# Editing a nanobody against a cyanobacterial DUF2470 protein

The target is a DUF2470 domain-containing protein from Cyanophyceae.

Target sequence: MSEPITTTISDRICKHMNEDHSEAIVLYAKVFGNTPEAETAQMINIDPEGMNLSVQIKGETIPIRVTFDHPLKDAEDAHHTLIDMVKQARKS

Starting nanobody, numbered sequentially along the chain: QVQLQESGGGLVQAGGSLRLSCAASGNTDSIVGEGWYRQAPGKERELVAGITILGRIKYADSVKGRFTISRDNAKNTVYLQMNSLKPEDTAVYYCAVYILWFRPSGSESIYWGQGTQVTVSS

Modelled complex:
Amino acid sequence: MSEPITTTISDRICKHMNEDHSEAIVLYAKVFGNTPEAETAQMINIDPEGMNLSVQIKGETIPIRVTFDHPLKDAEDAHHTLIDMVKQARKS
Amino acid sequence: QVQLQESGGGLVQAGGSLRLSCAASGNTDSIVGEGWYRQAPGKERELVAGITILGRIKYADSVKGRFTISRDNAKNTVYLQMNSLKPEDTAVYYCAVYILWFRPSGSESIYWGQGTQVTVSS
């Protein structure tokens, strides 16, 4: 059973991604956020339409919004979508 | 789950060279980084070289300038070129890959090869 994308679920996903998968967040910013100069990044929140990233370029921090190609149904959909985005970027 | 197969280890004289290969198979699409570790008898396993999905490379200070990590994404293979080998480089070398995961997929975040022995004679 999977949970809707609540603030609690967003916080858990962001914590996990920021602690364990920070390089993937940079990849999302570079490839899907059209920010090829991204050096570091943090996931601030995720909602059914996309995710908000805090991205560092040459010491400056800018907000970047990445939209998903479909509205996320639940937490499981968010997980699969984030993994699929790595898969897509890995092939480019 | 990812399976790793190392090759290229062996016995070599000091000053010599070896090239290690690690081929990954299985669910490789979620790999976000690859690395080589080594463990000498009685010592802890240590990172030798790593490469991230972004292409960022890191070396242990003791091998910098002598070892080169590289990756062929089409073959899902990571390499370690080891030049100017020293007896202190003698160890079992392990390939490792890091995956993007979410609990509880049943998958580990890091997968290890079985290891390949490198022995550098003086």
């Amino acid at each position: 059973m999977s949970e809707p994308i609540t603030t609690t679920i967003s916080d858990r996903i962001c914590k996990h991604m920021n602690e364990d998968h920070s390089e993937a967040i940079v990849l999302y910013a570079k490839v899907f956020g059209n920010t090829p100069e991204a050096e570091t990044a943090q996931m601030i929140n995720i909602d059914p339409e996309g995710m908000n990233l805090s991205v560092q370029i040459k010491g400056e921090t800018i907000p970047i919004r990445v939209t998903f190609d479909h509205p996320l149904k639940d937490a499981e959909d968010a997980h699969h979508t984030l993994i699929d985005m790595v898969k897509q970027a890995r092939k480019s | 789950q990812v399976q790793l197969q190392e090759s290229g280890g062996g016995l070599v004289q000091a000053g010599g060279s070896l090239r290690l290969s690690c081929a990954a198979s299985g669910n490789t699409d979620s790999i976000v980084g690859e690395g080589w570790y080594r463990q000498a008898p009685g010592k802890e396993r240590e990172l030798v070289a790593g490469i991230t999905i972004l292409g960022r490379i890191k070396y242990a200070d003791s091998v910098k300038g002598r070892f080169t990590i590289s990756r062929d994404n089409a073959k899902n293979t990571v390499y370690l070129q080891m030049n100017s080998l020293k007896p202190e480089d003698t160890a079992v070398y392990y390939c490792a890959v890091y995956i993007l995961w979410f609990r509880p997929s049943g998958s580990e975040s890091i997968y290890w090869g079985q290891g390949t022995q490198v022995t550098v004679s003086s």

Every structure and every effect on binding described here is computed rather than measured.

## Ile31→Val and Ile99→Met

Basically, this pair of edits pushes predicted binding sharply downward. In the starting design, our first reference, Ile31 of CDR1 rests against target Arg90 and hydrogen-bonds to it through the backbone, while Ile99 of CDR3 only grazes target His21. The mutant cannot be placed reliably on the target, so contacts do not explain the loss.

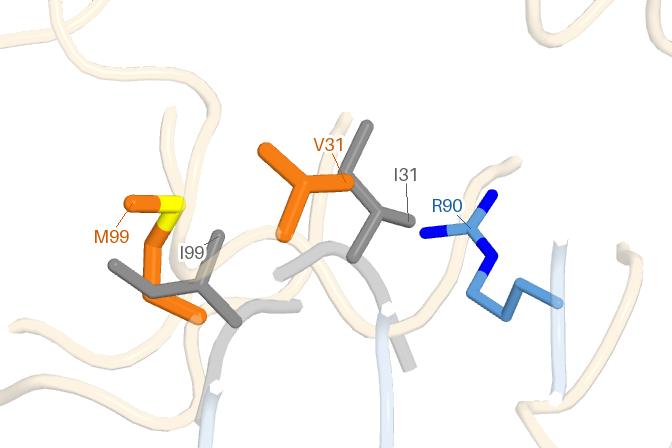
Ile31→Val and Ile99→Met with target Arg90, showing old side chains in gray, new ones in orange and target residues in blue. These views use one predicted model apiece and draw its polar contacts as dashes; some don't hold up in repeat predictions, and the text doesn't count them.

## Ile53→Val and Leu100→Gly

After these edits, the predicted affinity is much lower. Ile53 in CDR2 normally touches target Leu27, and Leu100 in CDR3 lies against target Met17, His21 and Ile83. Both edits remove nonpolar surface, a plausible cost, though the mutant gives no dependable binding geometry to confirm it.

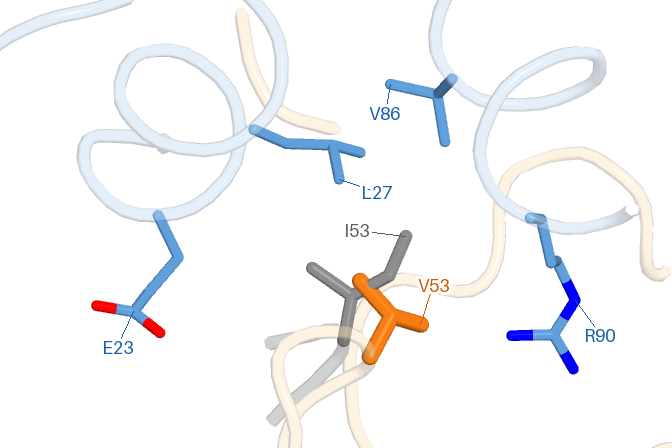
Ile53→Val overlaid on the reference pose, with target Glu23, Leu27, Val86 and Arg90.

## Leu100→Trp and Phe102→Met

This mutant is modelled as a severely compromised binder. In the reference, Phe102 of CDR3 nestles among target His16, Met17, His79, Leu82 and Ile83, sharing a patch with the binder's Leu100. Tryptophan may crowd that patch and flexible methionine may fill it poorly, but their positions are uncertain.

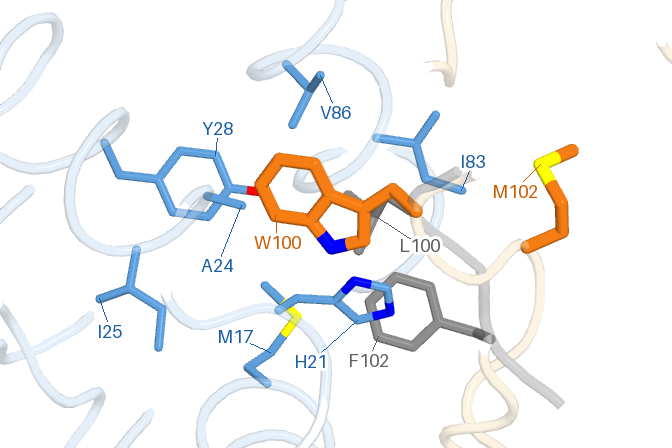
Leu100→Trp and Phe102→Met overlaid on the reference pose, near target Met17, His21, Tyr28 and Ile83.

## Ser30→Tyr and Phe102→Met

The computed verdict on this pair is a loss. Ser30 in CDR1 just brushes target Ile83 and Val86, where tyrosine would need far more room, and methionine again replaces the binder's well-packed Phe102 ring. No trustworthy pose emerges, and either edit could be responsible.

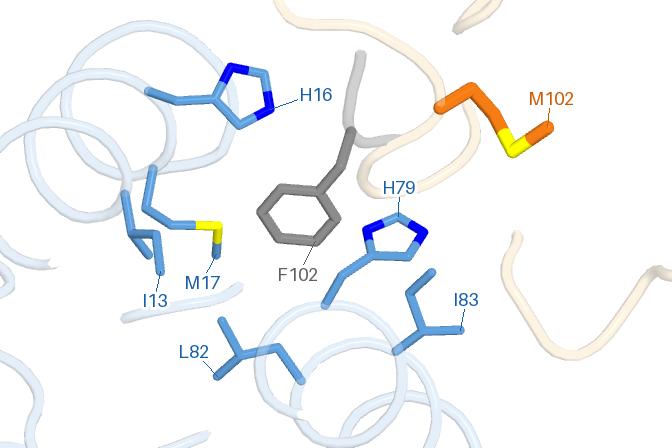
Phe102→Met among target Ile13, His16, Met17, His79, Leu82 and Ile83.

## Asp29→Tyr and Thr52→Gly

These edits drive predicted binding steeply downward. Asp29 in CDR1 forms a salt bridge with target Lys87, and Thr52 in CDR2 hydrogen-bonds to target Glu23. Tyrosine lacks the charge and glycine the hydroxyl, which may be why the mutant finds no convincing orientation.

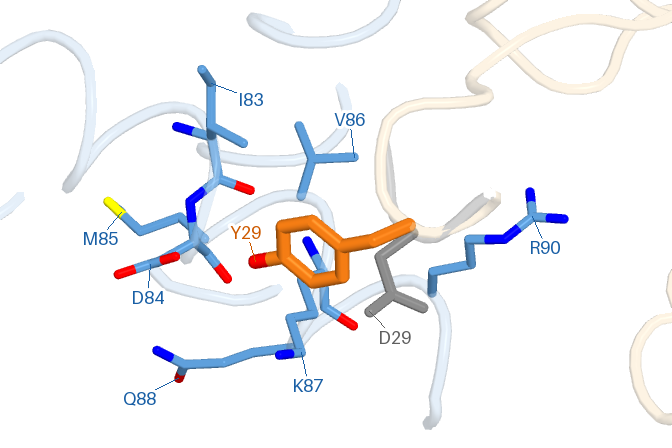
Asp29→Tyr overlaid on the reference pose, beside target Ile83, Val86, Lys87 and Arg90.

## Val32→Ala and Glu34→Asn

After these CDR1 edits, the expected affinity is far lower. The reference sets Val32 against target Val86 and pairs Glu34 with the positive charge of target Arg90. The edits trim the former and neutralize the latter, but with the mutant's placement unresolved, it is unclear which matters.

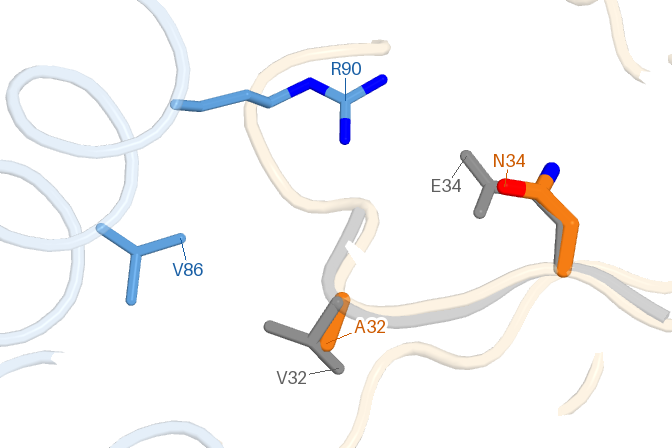
Val32→Ala and Glu34→Asn overlaid on the reference pose, with target Val86 and Arg90.

## Asp29→Tyr and Ile99→His

This mutant behaves in the prediction as a much poorer binder. Tyrosine again removes the charge that pairs with target Lys87, and histidine makes position 99, at the fringe of target His21, more polar. The modelled complex is too uncertain to show what either new side chain does.

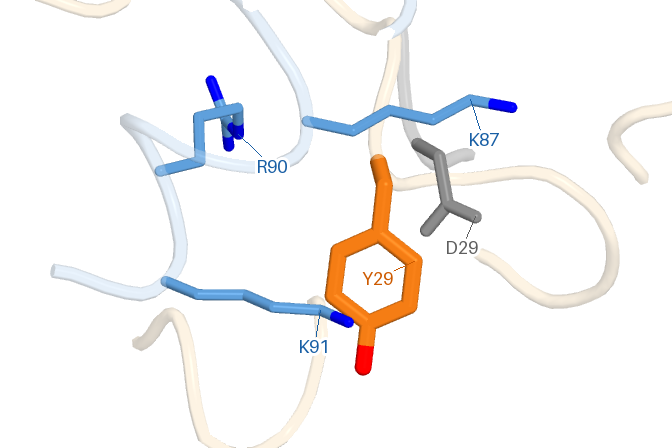
Asp29→Tyr with target Lys87, Arg90 and Lys91.

## Thr52→Met and Leu100→Tyr

The predicted verdict here is a large loss. Methionine cannot reproduce the hydroxyl bond from Thr52 to target Glu23, and tyrosine may be too bulky for leucine's place by target Met17 and Ile83. Both are inferences from the reference, since the mutant has no reliable pose.

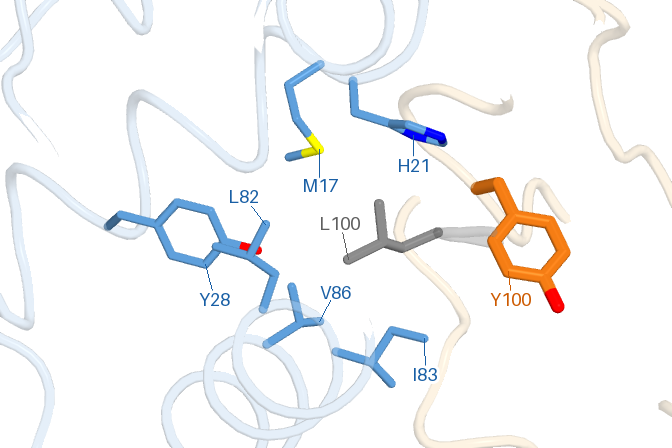
Leu100→Tyr overlaid on the reference pose, near target Met17, His21, Tyr28 and Ile83.

## Ser30→Ala and Trp101→Asp

Basically, these edits push predicted binding upward. Ala30 settles against target Ile83, which serine only skimmed. In CDR3, Asp101 gives up tryptophan's packing against target His16, but keeps the backbone hydrogen bond to it and adds another to target His21. A small polar residue may suit these histidines, though the credit cannot be divided between the edits.

Elsewhere, the binder's Ile53 gains contact with target Glu23 and Val86, and its Phe102 reaches target Ile13, while both Leu100 and Phe102 draw away from target Ile83. This mutant becomes the reference.

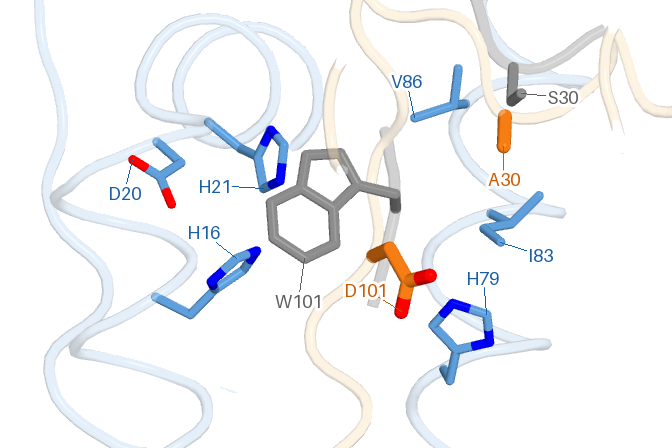
Trp101→Asp and Ser30→Ala with target His16, His21, Ile83 and Val86.

## Ile53→Tyr and Phe102→Trp

After these edits, the modelled affinity is much lower. The binder's Ile53 sits between target Glu23, Leu27, Val86 and Arg90, and its Phe102 is surrounded by target residues including Ile13, Met17 and Leu82. Larger rings may overfill these spaces between helices, although no credible pose is available to check.

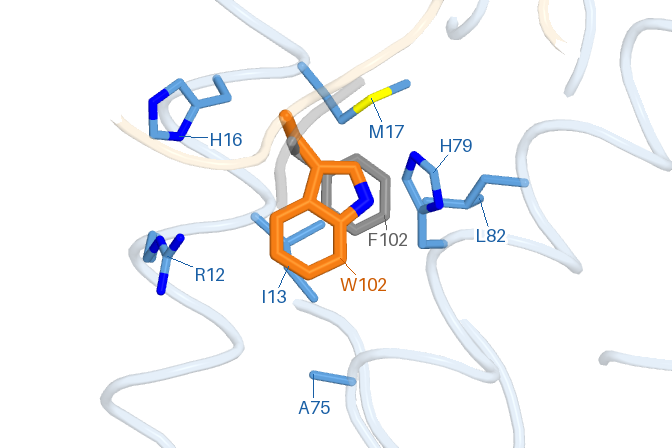
Phe102→Trp among target Ile13, His16, Met17, His79 and Leu82.

## Arg56→Gln and Asp101→Glu

This mutant comes out as a greatly weakened binder in the prediction. Arg56 in CDR2 makes a salt bridge with target Glu23 and a hydrogen bond to the backbone of target Glu39, whereas glutamine finds no lasting partner. The longer Glu101 keeps the backbone bond to target His21 but loses the one to His16. Either set of lost polar contacts could contribute.

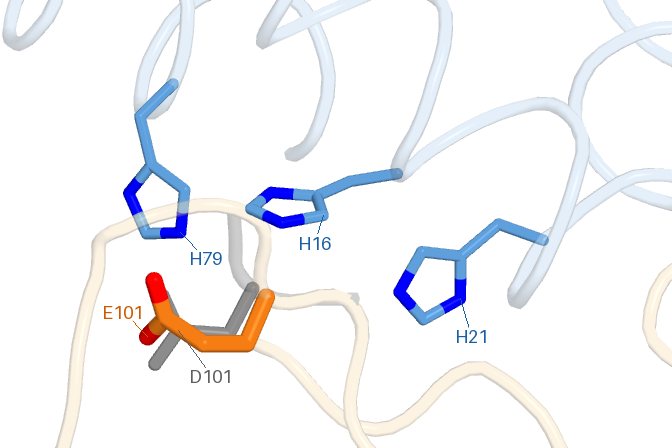
Asp101→Glu with target His16, His21 and His79.

## Ile53→Leu and Phe102→Ile

The computed verdict on these edits is a gain. Leu53 trades contact with target Val86 for Ala24, and both it and the binder's Leu54 now make backbone hydrogen bonds to target Glu23. Ile102 touches the same target residues as phenylalanine did, so that pocket apparently does not require a ring.

A better-seated CDR2 may explain the gain, even though Arg56 loses its bond to target Glu39, but neither edit is tested alone. Both are carried into the new reference.

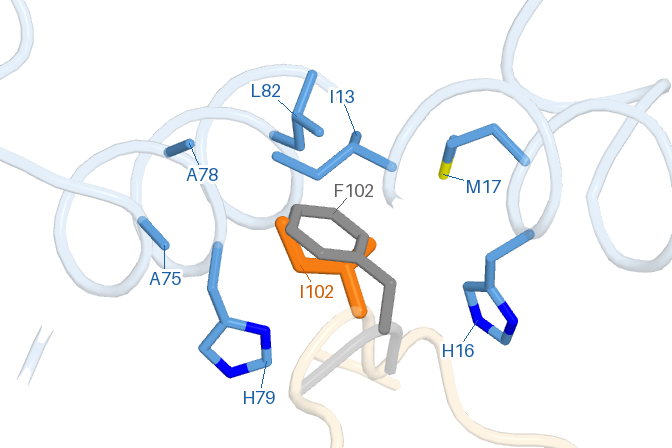
Phe102→Ile among target Ile13, His16, Met17, Ala78, His79 and Leu82.

## Thr52→Ser and Ile99→Val

Basically, this pair moves predicted binding nowhere. Ser52 loses threonine's packing against target Glu23 but preserves the hydrogen bond, suggesting that the hydroxyl is the useful part. Val99, like isoleucine, hardly reaches target His21. Neither edit is kept.

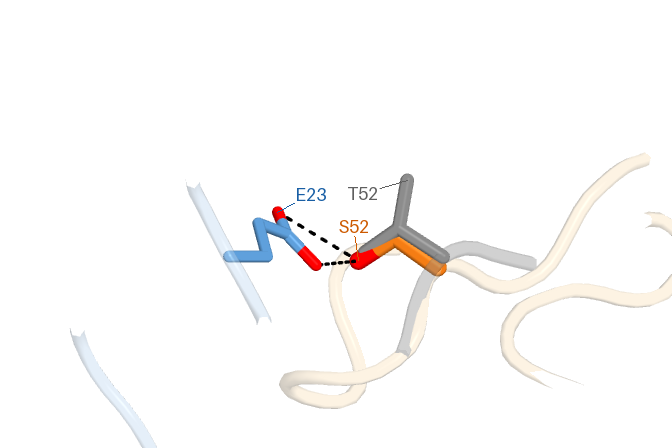
Thr52→Ser beside target Glu23.

## Ala30→Ser and Asp101→Lys

After these edits, the predicted affinity is far lower. Restoring serine loosens the contact with target Ile83. Lys101 makes backbone hydrogen bonds to target His16 and His21, so those bonds alone are evidently not enough. Around it, CDR3 loses contacts from Leu100 to target Met17, from Ile102 to target Ala78 and from Arg103 to target Glu76. A long, positive side chain may unsettle the loop.

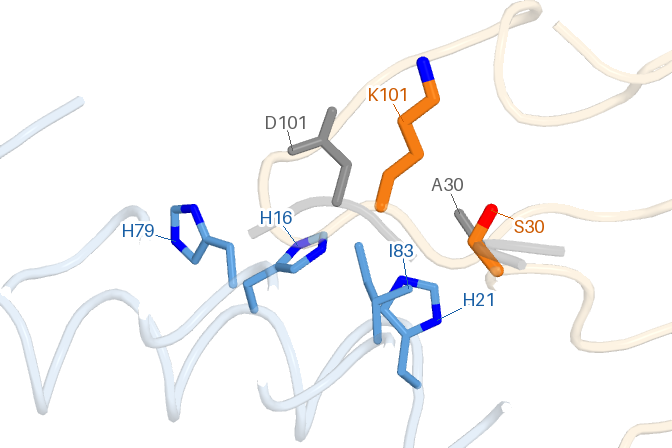
Asp101→Lys and Ala30→Ser with target His16, His21, His79 and Ile83.

## Ile31→Gln and Leu100→Gln

This mutant is modelled as a compromised binder. Gln31 retains the backbone hydrogen bond to target Arg90. Gln100 still lies against target Met17 and His21 and gains a hydrogen bond to target Tyr28, but lets go of target Leu82 and Ile83. The new polar bond probably does not repay the lost hydrophobic packing.

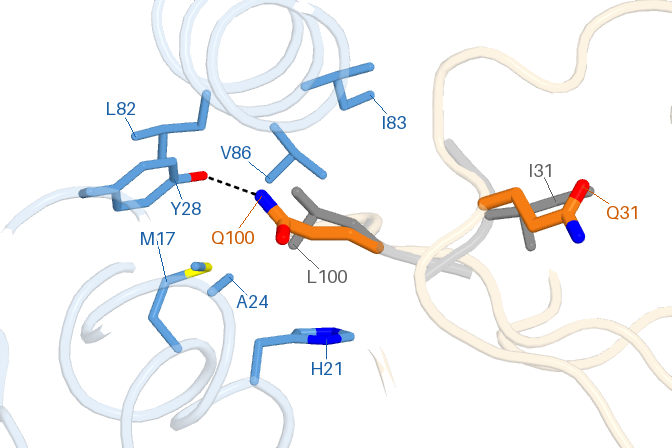
Leu100→Gln and Ile31→Gln with target Met17, His21, Tyr28, Leu82 and Ile83.

## Leu54→Tyr and Arg56→Tyr

For these CDR2 edits, the predicted verdict is a loss. Leu54 lies across target Glu23, Val26 and Leu27, whereas Tyr54 leans on target Leu27 and Lys30 and bonds to the Leu27 backbone. Tyr56 makes no stable contact. Target Glu23 thus loses its salt bridge with Arg56 and its hydrogen bonds with binder positions 52 and 54, which new CDR1 contacts seem unable to offset.

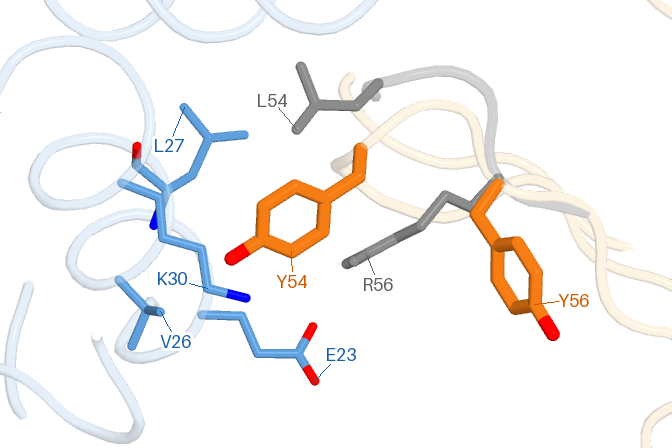
Leu54→Tyr and Arg56→Tyr, with the reference overlaid on the new pose, beside target Glu23, Val26, Leu27 and Lys30.

## Ala30→Met and Glu34→Asp

These edits leave predicted binding about where it is. Met30 rests on target Ile83, as alanine does. The shorter Asp34 no longer makes the salt bridge with target Arg90, so either that bridge contributes little or methionine compensates. The reference is unchanged.

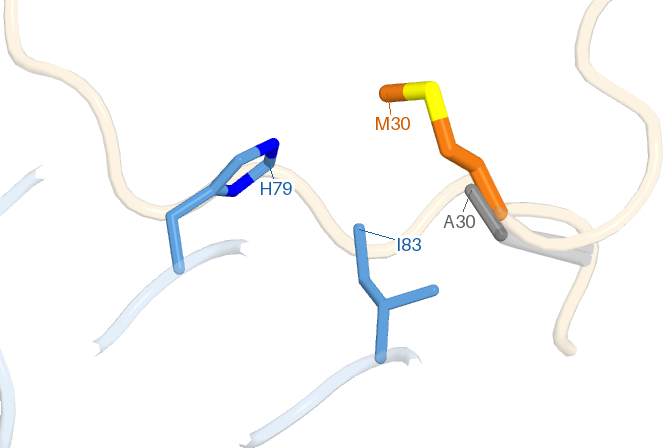
Ala30→Met with target His79 and Ile83.

## Ile31→Pro and Arg103→Leu

After these edits, the predicted affinity is higher. Pro31 presses against target Arg90 in place of the earlier backbone hydrogen bond, and CDR1 rearranges its contacts. The binder's Ala30 now also reaches target Val86 and Lys87, its Asn27 gains a backbone bond to that lysine, and its Asp29 loses the salt bridge there.

In CDR3, Leu103 exchanges arginine's contacts with target Glu76 and His79 for packing against target Arg12 and Ile13. Closer nonpolar fit may outweigh the lost salt bridges, though each edit's share is unknown. Both are kept.

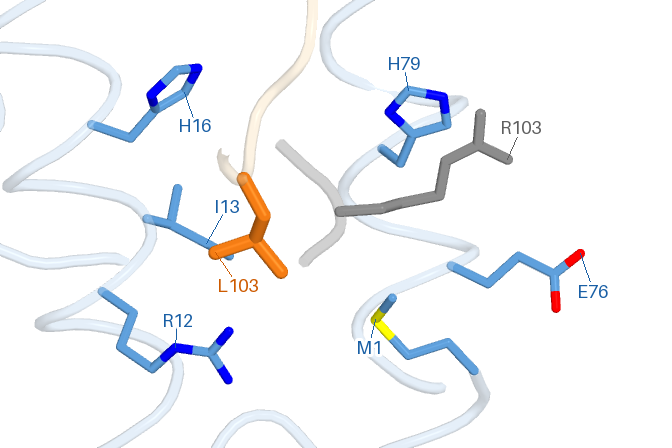
Arg103→Leu with target Arg12, Ile13, His16, Glu76 and His79.

## Ser30→Ala, Ile31→Pro, Ile53→Leu, Trp101→Asp, Phe102→Ile and Arg103→Leu together

The best design overall carries these six edits and is predicted to bind far better than the starting nanobody.

Final sequence: QVQLQESGGGLVQAGGSLRLSCAASGNTDAPVGEGWYRQAPGKERELVAGITLLGRIKYADSVKGRFTISRDNAKNTVYLQMNSLKPEDTAVYYCAVYILDILPSGSESIYWGQGTQVTVSS

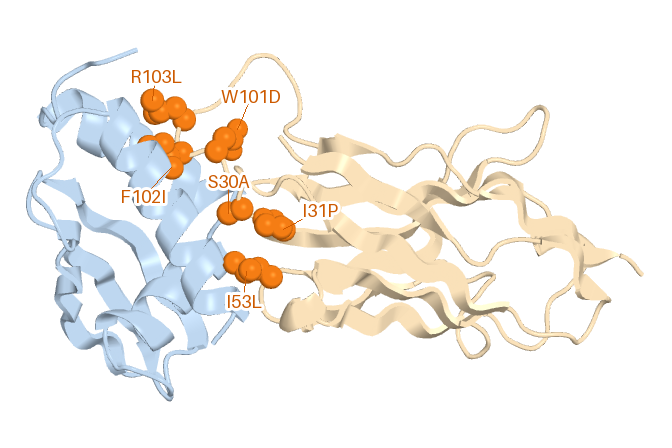
The whole final complex, with the target in pale blue, the binder in pale orange and side chains that differ from the start as orange spheres.

## What this target wants from a binder

Because every mutant pairs two edits, preferences at single positions are inferences. In CDR3, the predictions favor branched, medium-sized hydrophobic side chains against the target's helices: Leu100 on target Met17, Leu82 and Ile83, Ile102 between target Ile13, Met17, His79 and Leu82, and Leu103 on target Arg12 and Ile13. Among them, a short Asp101 suits target His16 and His21.

In CDR2, the predictions favor surrounding target Glu23 with a hydroxyl at position 52, backbone hydrogen bonds from Leu53 and Leu54, and the positive charge of Arg56. The two leucines also cover target Leu27. In CDR1, they favor nonpolar Ala30 and Pro31 along the target helix from Ile83 to Arg90. The salt bridges from binder positions 29, 34 and 103 appear more negotiable, since each disappears in a mutant that holds steady or improves.

The predictions disfavor mutants that put glycine, glutamine or a large ring at binder position 100, methionine or tryptophan at 102, glutamate or lysine at 101, or valine or tyrosine at 53. They also argue against stripping target Glu23 of its polar partners.